# Side-chain replacements in a minibinder designed against MraZ

The target is the transcriptional regulator MraZ from the Microgenomates group. The site spans helix, loop and strand segments, and combines exposed hydrophobic side chains with a cluster of arginines.

Target sequence: MGKSGEDYYKLKEDRVFFGEYSISFAKEKNRLALPAKIRKQIEDKEIVLTRGFDGCVSGYGKKEWQKSASKQLEIPITEKQGRNIRRYLFSRATIVKYDQQGRAVIPQPLIDYAQLKSEIVVVGAGDHFEIWDKNKWQKYLNTHQYFYKQRSNI

Starting binder, 68 residues: GPPTEEDLAEIAQTRADLQQDKEELIAIFQDKMANSDGNIAAEYQGMMDAQMKVVAKGFAELDALEAQ

Predicted starting complex, target first:
């Protein structure tokens, strides 16, 4: 009865990625430095990178990826959709560690999928973060400018 | 009620598909382990082991449907 309320507050307080950070991508080394505020939410300097919706790279802390994957894996493996989701999730997910300065090497397939160039944006998206090509991020924002202006009447 | 002939054919097809998907999942994880350092390779091994348990449970569910 009261446990769902406690779980809600704990989840909301413990693991939230915030902010938008423009950074350089070292293309010759396939490397970027994760912002310090993103790294504060990550244990053991370990992240899971995968294909995000809309052509970005999604990044998760280990526990957050497990939680997200578990929800998608609730579809039984005896169903075609359940098997398709498993192949998609595991084939595209890559475990990456970053160094003391927060530098992570991004797998080439994800760089190609997201079309990452020399300038990128890291965006907090709540339970995960996203890595965008800077130009694609600007285009995404411009396309949705009408929606955001209506909602930002604060 | 007991499975019809059409049900049994569908179960057989699902079993064949699950076997193929099991092999594909193993290949995915083996490739990731081969391209990873020891600690990360061990994490992929753990993920593969967990998925093999899910596969085994799936086969058991198909066995139960056949035996209705």
């Amino acid at each position: 009865m009261g446990k769902s309320g406690e779980d809600y507050y704990k989840l909301k307080e413990d693991r939230v990625f915030f902010g938008e950070y423009s950074i350089s991508f070292a293309k010759e080394k396939n490397r970027l430095a994760l912002p310090a505020k993103i790294r504060k939410q990550i244990e053991d300097k370990e992240i899971v990178l995968t294909r995000g919706f809309d052509g970005c790279v999604s990044g998760y802390g280990k526990k957050e990826w497990q939680k997200s994957a578990s929800k998608q894996l609730e579809i039984p493996i005896t169903e075609k959709q359940g098997r398709n989701i498993r192949r998609y999730l595991f084939s595209r997910a890559t475990i990456v560690k970053y160094d003391q300065q927060g530098r992570a090497v991004i797998p080439q397939p994800l760089i190609d999928y997201a079309q990452l160039k020399s300038e990128i944006v890291v965006v907090g998206a709540g339970d995960h973060f996203e890595i965008w090509d800077k130009n694609k991020w600007q285009k995404y924002l411009n396309t949705h400018q009408y929606f955001y202006k209506q909602r930002s009447n604060i | 009620g007991p499975p019809t002939e059409e049900d049994l054919a569908e179960i057989a097809q699902t079993r064949a598909d699950l076997q193929q998907d099991k092999e594909e999942l193993i290949a995915i994880f083996q490739d990731k382990m081969a391209n990873s350092d020891g600690n990360i390779a061990a994490e992929y091994q753990g993920m593969m082991d967990a998925q093999m348990k899910v596969v085994a449970k799936g086969f058991a569910e198909l066995d139960a449907l056949e035996a209705q």

The binder's first helix runs past target I77 and T78, along R83, R86 and R87, and on to F90 and S91. Its second helix returns from target I95 and K62 toward I77 and T78.

All structures and outcomes here reflect a computational model's picture of the interface, and none comes from an experiment. Each step makes one or more replacements in the parent, the best design so far, and is compared with it.

## 1. Y44F

As a result of Y44F, predicted affinity toward the target falls. In the parent, Y44 on helix 2 rests against target I95 and hydrogen-bonds to its backbone. Phenylalanine keeps the ring but lacks the hydroxyl, and the variant cannot be placed reliably on the target, which suggests that the hydrogen bond helps anchor the binder. Y44 stays.

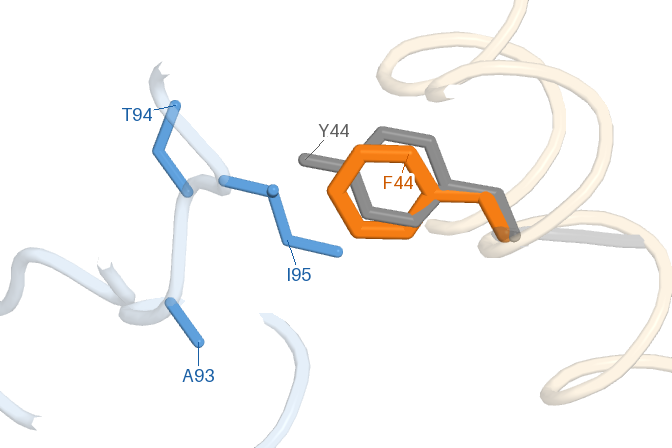
Y44F beside target A93, T94 and I95, with the old side chain in gray, the new one in orange and target residues in blue. Throughout, dashed lines are the polar contacts of just the one model drawn; the text goes by what most predictions agree on, which may be fewer bonds.

## 2. E61Y

In this model, E61Y appears to leave the binder no better or worse at binding. E61 on helix 2 only grazes target T78, whereas tyrosine lies against it. The added contact seems too peripheral to matter, and the replacement is not kept.

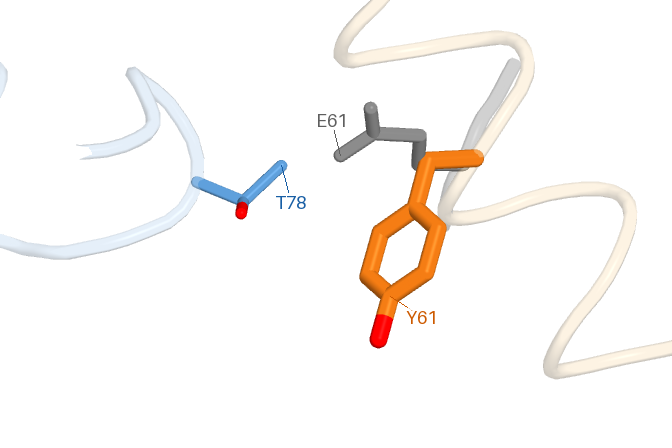
E61Y beside target T78.

## 3. V54S

The binder bearing V54S is predicted to engage the target less tightly than the parent does. V54 on helix 2 makes a nonpolar contact with target I77. The variant has no well-defined binding mode, plausibly because the small, polar serine covers that isoleucine poorly. Valine is retained.

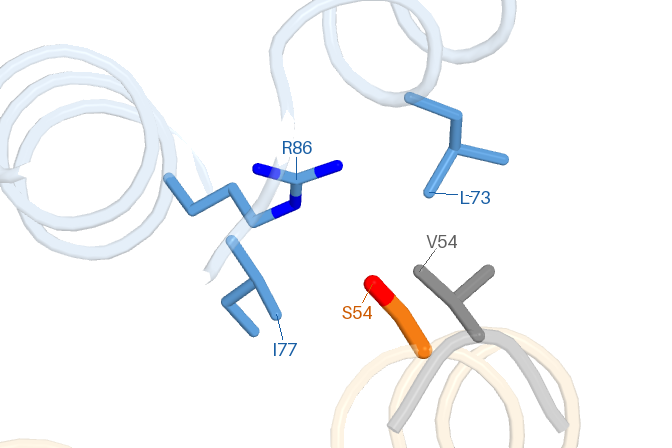
V54S with target L73, I77 and R86.

## 4. E43M

The E43M variant's modelled engagement with the target likely fades. E43 on helix 2 forms a salt bridge with target K62 and touches target I95, although it also lies near the like charge of target E46. Methionine removes attraction and repulsion together, and the binder's placement becomes uncertain. The salt bridge may be worth more than the repulsion costs, and E43 stays.

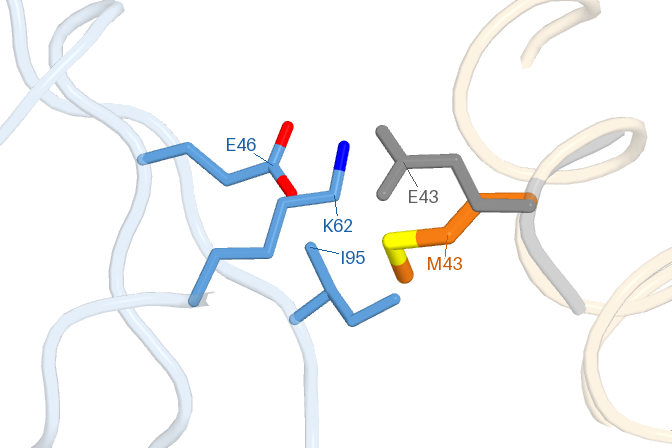
E43M overlaid on the parent's pose, with target E46, K62 and I95.

## 5. E43D

Taken alone, E43D may well bind the target as tightly as the parent, according to the prediction. The shorter aspartate gives up the contact with target I95 but still pairs with target K62 and remains near target E46. Together with step 4, this suggests that negative charge matters more here than nonpolar contact. The parent is unchanged.

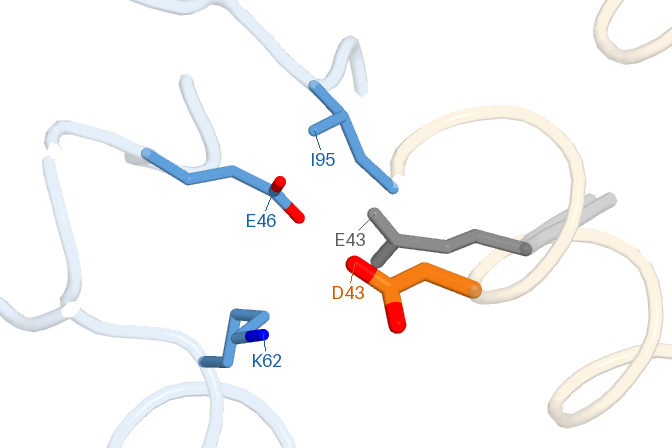
E43D with target E46, K62 and I95.

## 6. L18N and K32L

With L18N and K32L, the computed grip on the target is looser than before. On helix 1 of the parent, L18 contacts target I77, while K32 lies against target S91 and hydrogen-bonds to the backbone of target F90 and A93. Asparagine makes a nonpolar contact polar, and a leucine side chain cannot donate hydrogen bonds. Either could explain why no dependable complex emerges, and neither is kept.

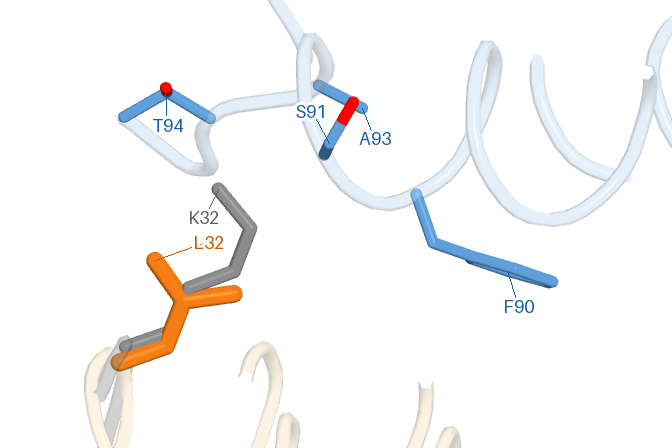
K32L overlaid on the parent's pose, with target F90, S91, A93 and T94.

## 7. G58V

As a result of G58V, the binder is expected to lose affinity. G58 on helix 2 sits at the edge of contact with target I77 and T78. A branched side chain may crowd that loop, but the variant's position is too uncertain to confirm a clash. Glycine remains.

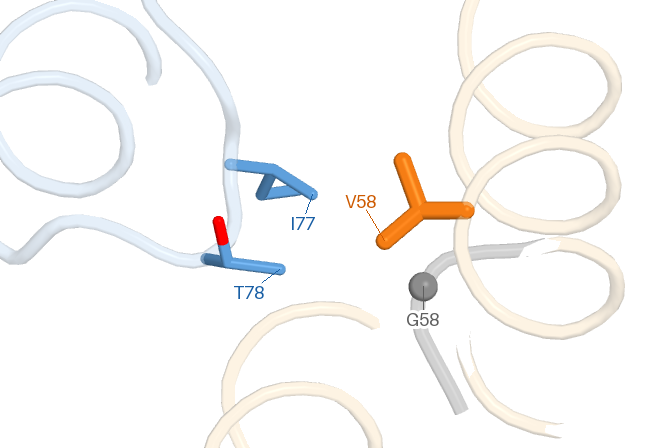
G58V beside target I77 and T78.

## 8. F29M and K32L

In this model, F29M with K32L appears to leave the binder worse at binding. Both helix 1 positions meet target F90 in the parent, F29 through packing and K32 through a hydrogen bond to its backbone. The variant gives up the aromatic ring and the amine, finds no convincing orientation and is dropped. K32L is shared with step 6, making it a plausible cause, but it is never tested alone.

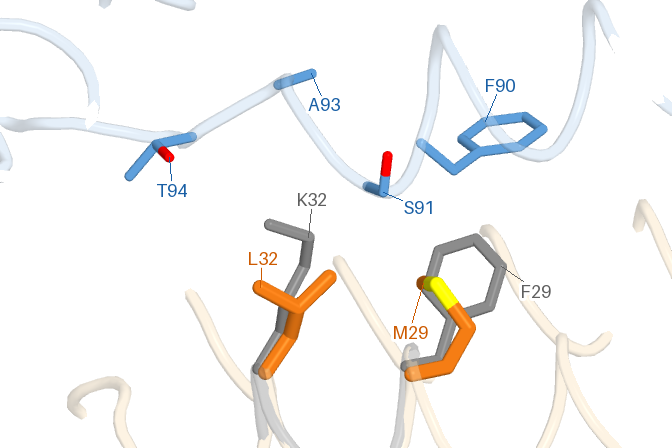
F29M and K32L overlaid on the parent's pose, with target F90, S91, A93 and T94.

## 9. L18I

Taken alone, L18I may well give tighter predicted binding than the parent shows. Leucine at this helix 1 position contacts target I77, whereas isoleucine reaches both I77 and T78. The two side chains are equal in size, so the gain probably comes from a branching pattern that fits the loop better. The L18I variant becomes the parent.

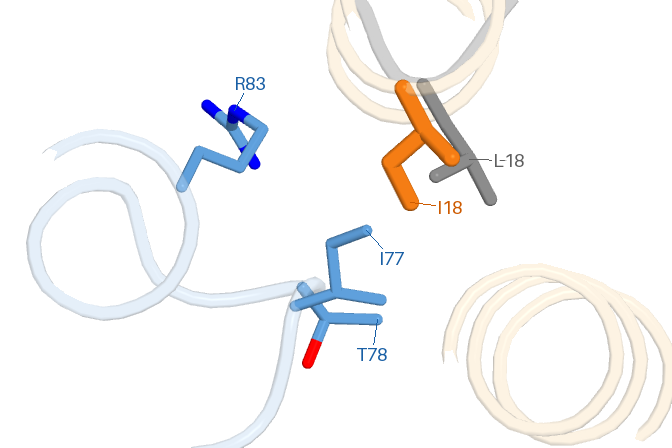
L18I with target I77, T78 and R83.

## 10. D17E and M33I

With D17E and M33I, both on helix 1, the modelled grip is no tighter or looser than before. Glutamate preserves the salt bridge from position 17 to target R83 and adds packing against that arginine. Position 33 makes no lasting target contact as either residue. The pair is not carried forward.

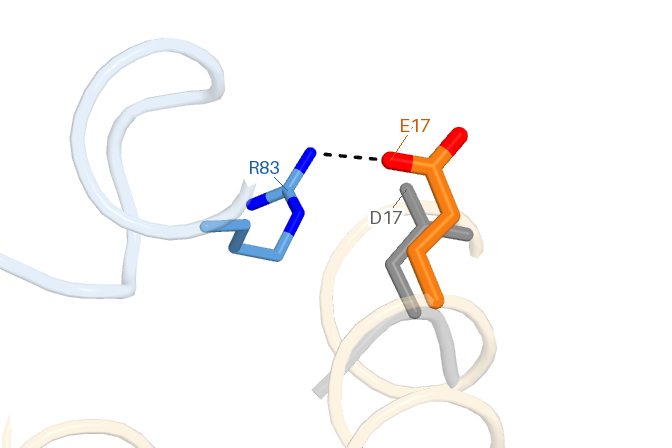
D17E beside target R83.

## 11. D17E and Y44S

As a result of D17E and Y44S, predicted affinity drops sharply. The variant has no reliable placement and is discarded. Since D17E keeps its bridge to target R83 in step 10, Y44S is the likelier cause. Serine has a hydroxyl, but is probably too short to reach the backbone of target I95 and has no ring to lay against it. Losing both interactions would fit a larger setback than that of Y44F.

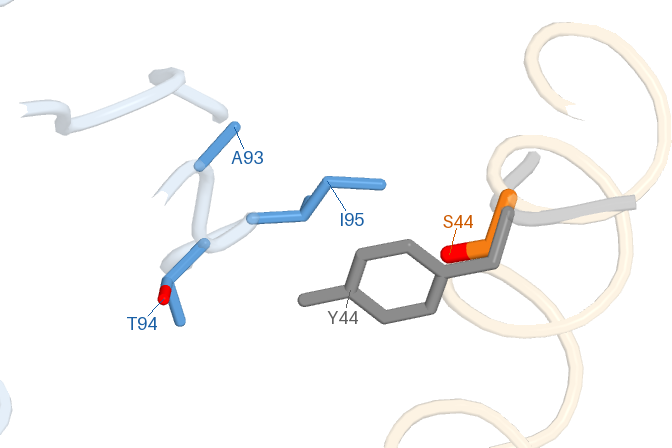
Y44S overlaid on the parent's pose, with target A93, T94 and I95.

## 12. D17E and N39D

In this model, D17E with N39D appears to leave binding about where it was. E17 again pairs with target R83 and lies along it. Position 39 on helix 2 has no persistent partner on the target in either the parent or this variant. Neither replacement is adopted at this step.

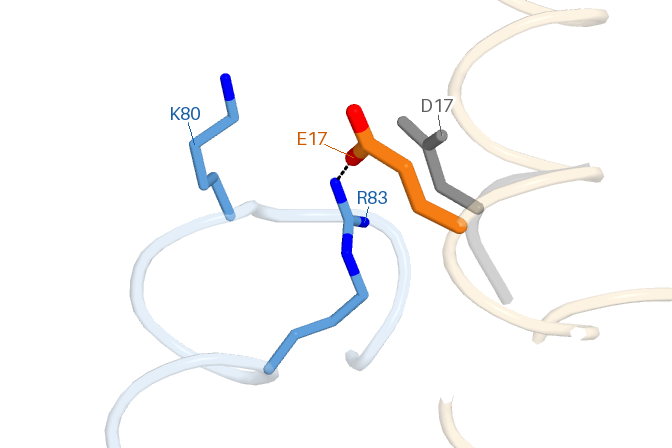
D17E with target K80 and R83.

## 13. D17E

The binder bearing only D17E is predicted to engage the target as tightly as the parent does. Either acid forms the salt bridge with target R83, and the extra packing of the longer glutamate brings no evident benefit. This also suggests that M33I and N39D mask no sizeable effect in steps 10 and 12. D17 stays.

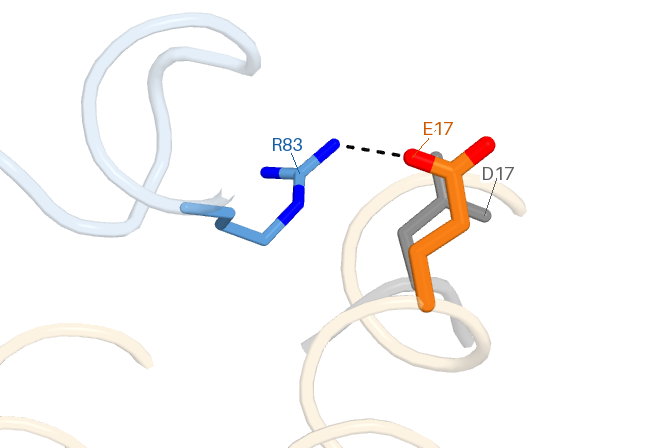
D17E next to target R83.

## 14. A42E

The A42E variant's computed engagement with the target likely remains steady. Neither alanine nor glutamate at this helix 2 position holds a contact with the target, so the new charge presumably faces solvent. The parent is retained.

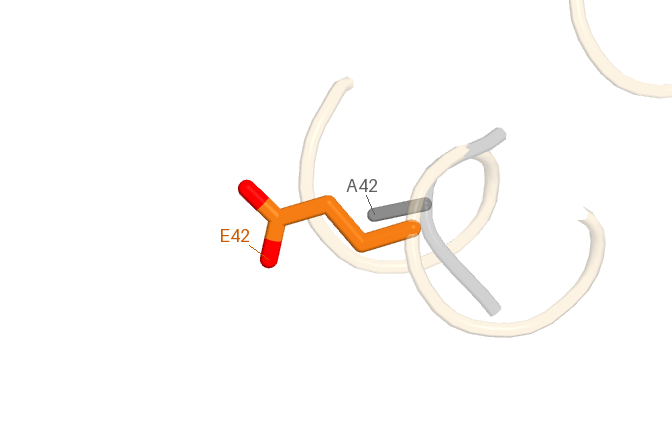
A42E, with no target residue near enough to be drawn.

## 15. E24L and L25K

Taken together, E24L and L25K are predicted to make binding far weaker than the parent's. In the current parent, these helix 1 residues only brush the target, E24 at R87 and L25 at R86, so lost contacts hardly explain the size of the effect. Removing an acid and adding a lysine beside the arginines may create repulsion, although the variant gives no trustworthy structure in which to check this. Both replacements are dropped.

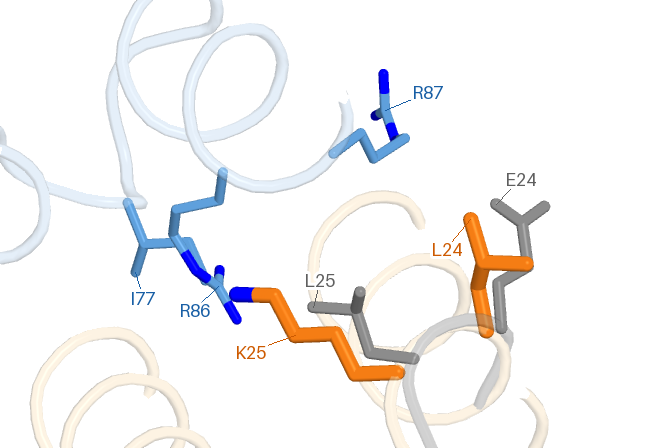
E24L and L25K overlaid on the parent's pose, with target I77, R86 and R87.

## 16. I18E

The I18E variant's expected grip on the target is looser than before. I18 fits against target I77 and T78, and with glutamate the binder no longer settles into a clear position. Despite the arginines nearby, this spot appears to favor a nonpolar side chain, in line with steps 6 and 9. Isoleucine stays.

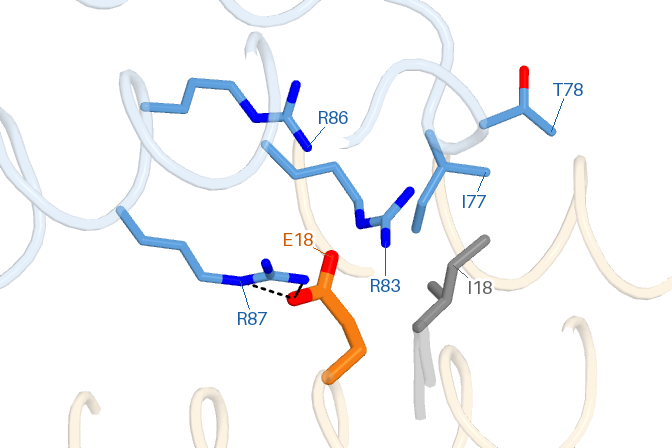
I18E with target I77, T78, R83, R86 and R87.

## 17. D21L and N39D

As a result of D21L and N39D, predicted affinity rises greatly. In the parent, D21 on helix 1 forms salt bridges with target R86 and R87. Leucine trades these for packing against target I77, R83, R86 and R87. Arginine has a hydrocarbon stem beneath its charged tip, and such stems may join I77 to form a nonpolar patch.

On helix 2, D39 gains a salt bridge with target K97, where N39 has no stable contact. N39D shows neither this bridge nor a benefit in step 12, which points toward D21L, but leucine is not tested alone and the two may cooperate. Both are kept.

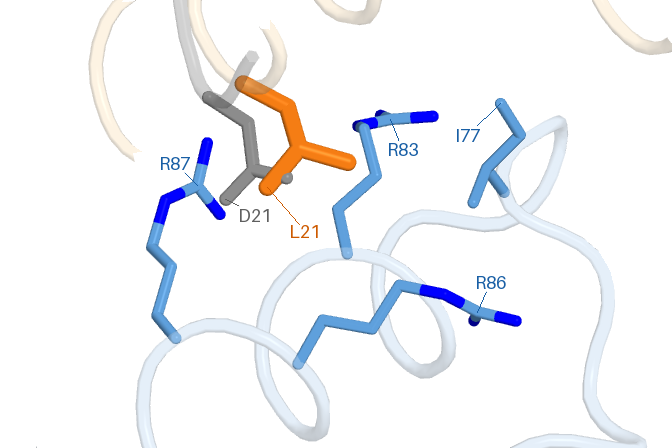
D21L with target I77, R83, R86 and R87.

## The resulting design and the preferences of the site

The best design carries L18I, D21L and N39D. Its interface is modelled with confidence, and it is predicted to bind far better than the starting design.

Final sequence: GPPTEEDLAEIAQTRADIQQLKEELIAIFQDKMANSDGDIAAEYQGMMDAQMKVVAKGFAELDALEAQ

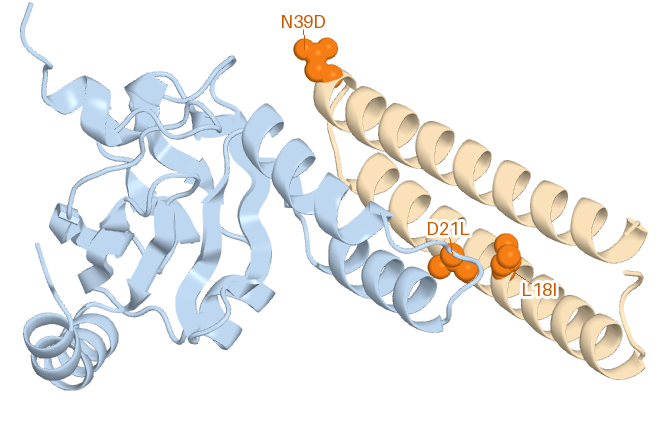
The whole final complex, with the target in pale blue, the binder in pale orange and the side chains changed by L18I, D21L and N39D as orange spheres.

Around target I77 and T78, the predictions favor well-fitted aliphatic side chains: isoleucine at binder position 18, leucine at 21 and valine at 54. Acids border this patch, with aspartate or glutamate at binder position 17 meeting target R83 and binder E24 meeting target R87. The arginines thus appear to accept both nonpolar packing and charge pairing.

Along target F90 to I95, the favored design hydrogen-bonds to exposed backbone through binder K32 and Y44, with binder I28, F29 and I40 packed nearby. The evidence is clearest for tyrosine at 44. The target's lysines take acidic partners, either acid at binder position 43 for K62 and, less certainly, aspartate at 39 for K97.

The predictions disfavor polar residues at binder positions 18 and 54, valine at 58, loss of the acid at 43 and loss of the tyrosine hydroxyl at 44. Paired replacements also caution against removing K32 or making positions 24 and 25 more positive. The replacements tried at binder positions 33, 42 and 61, at or beyond the edge of the interface, offer no predicted gain.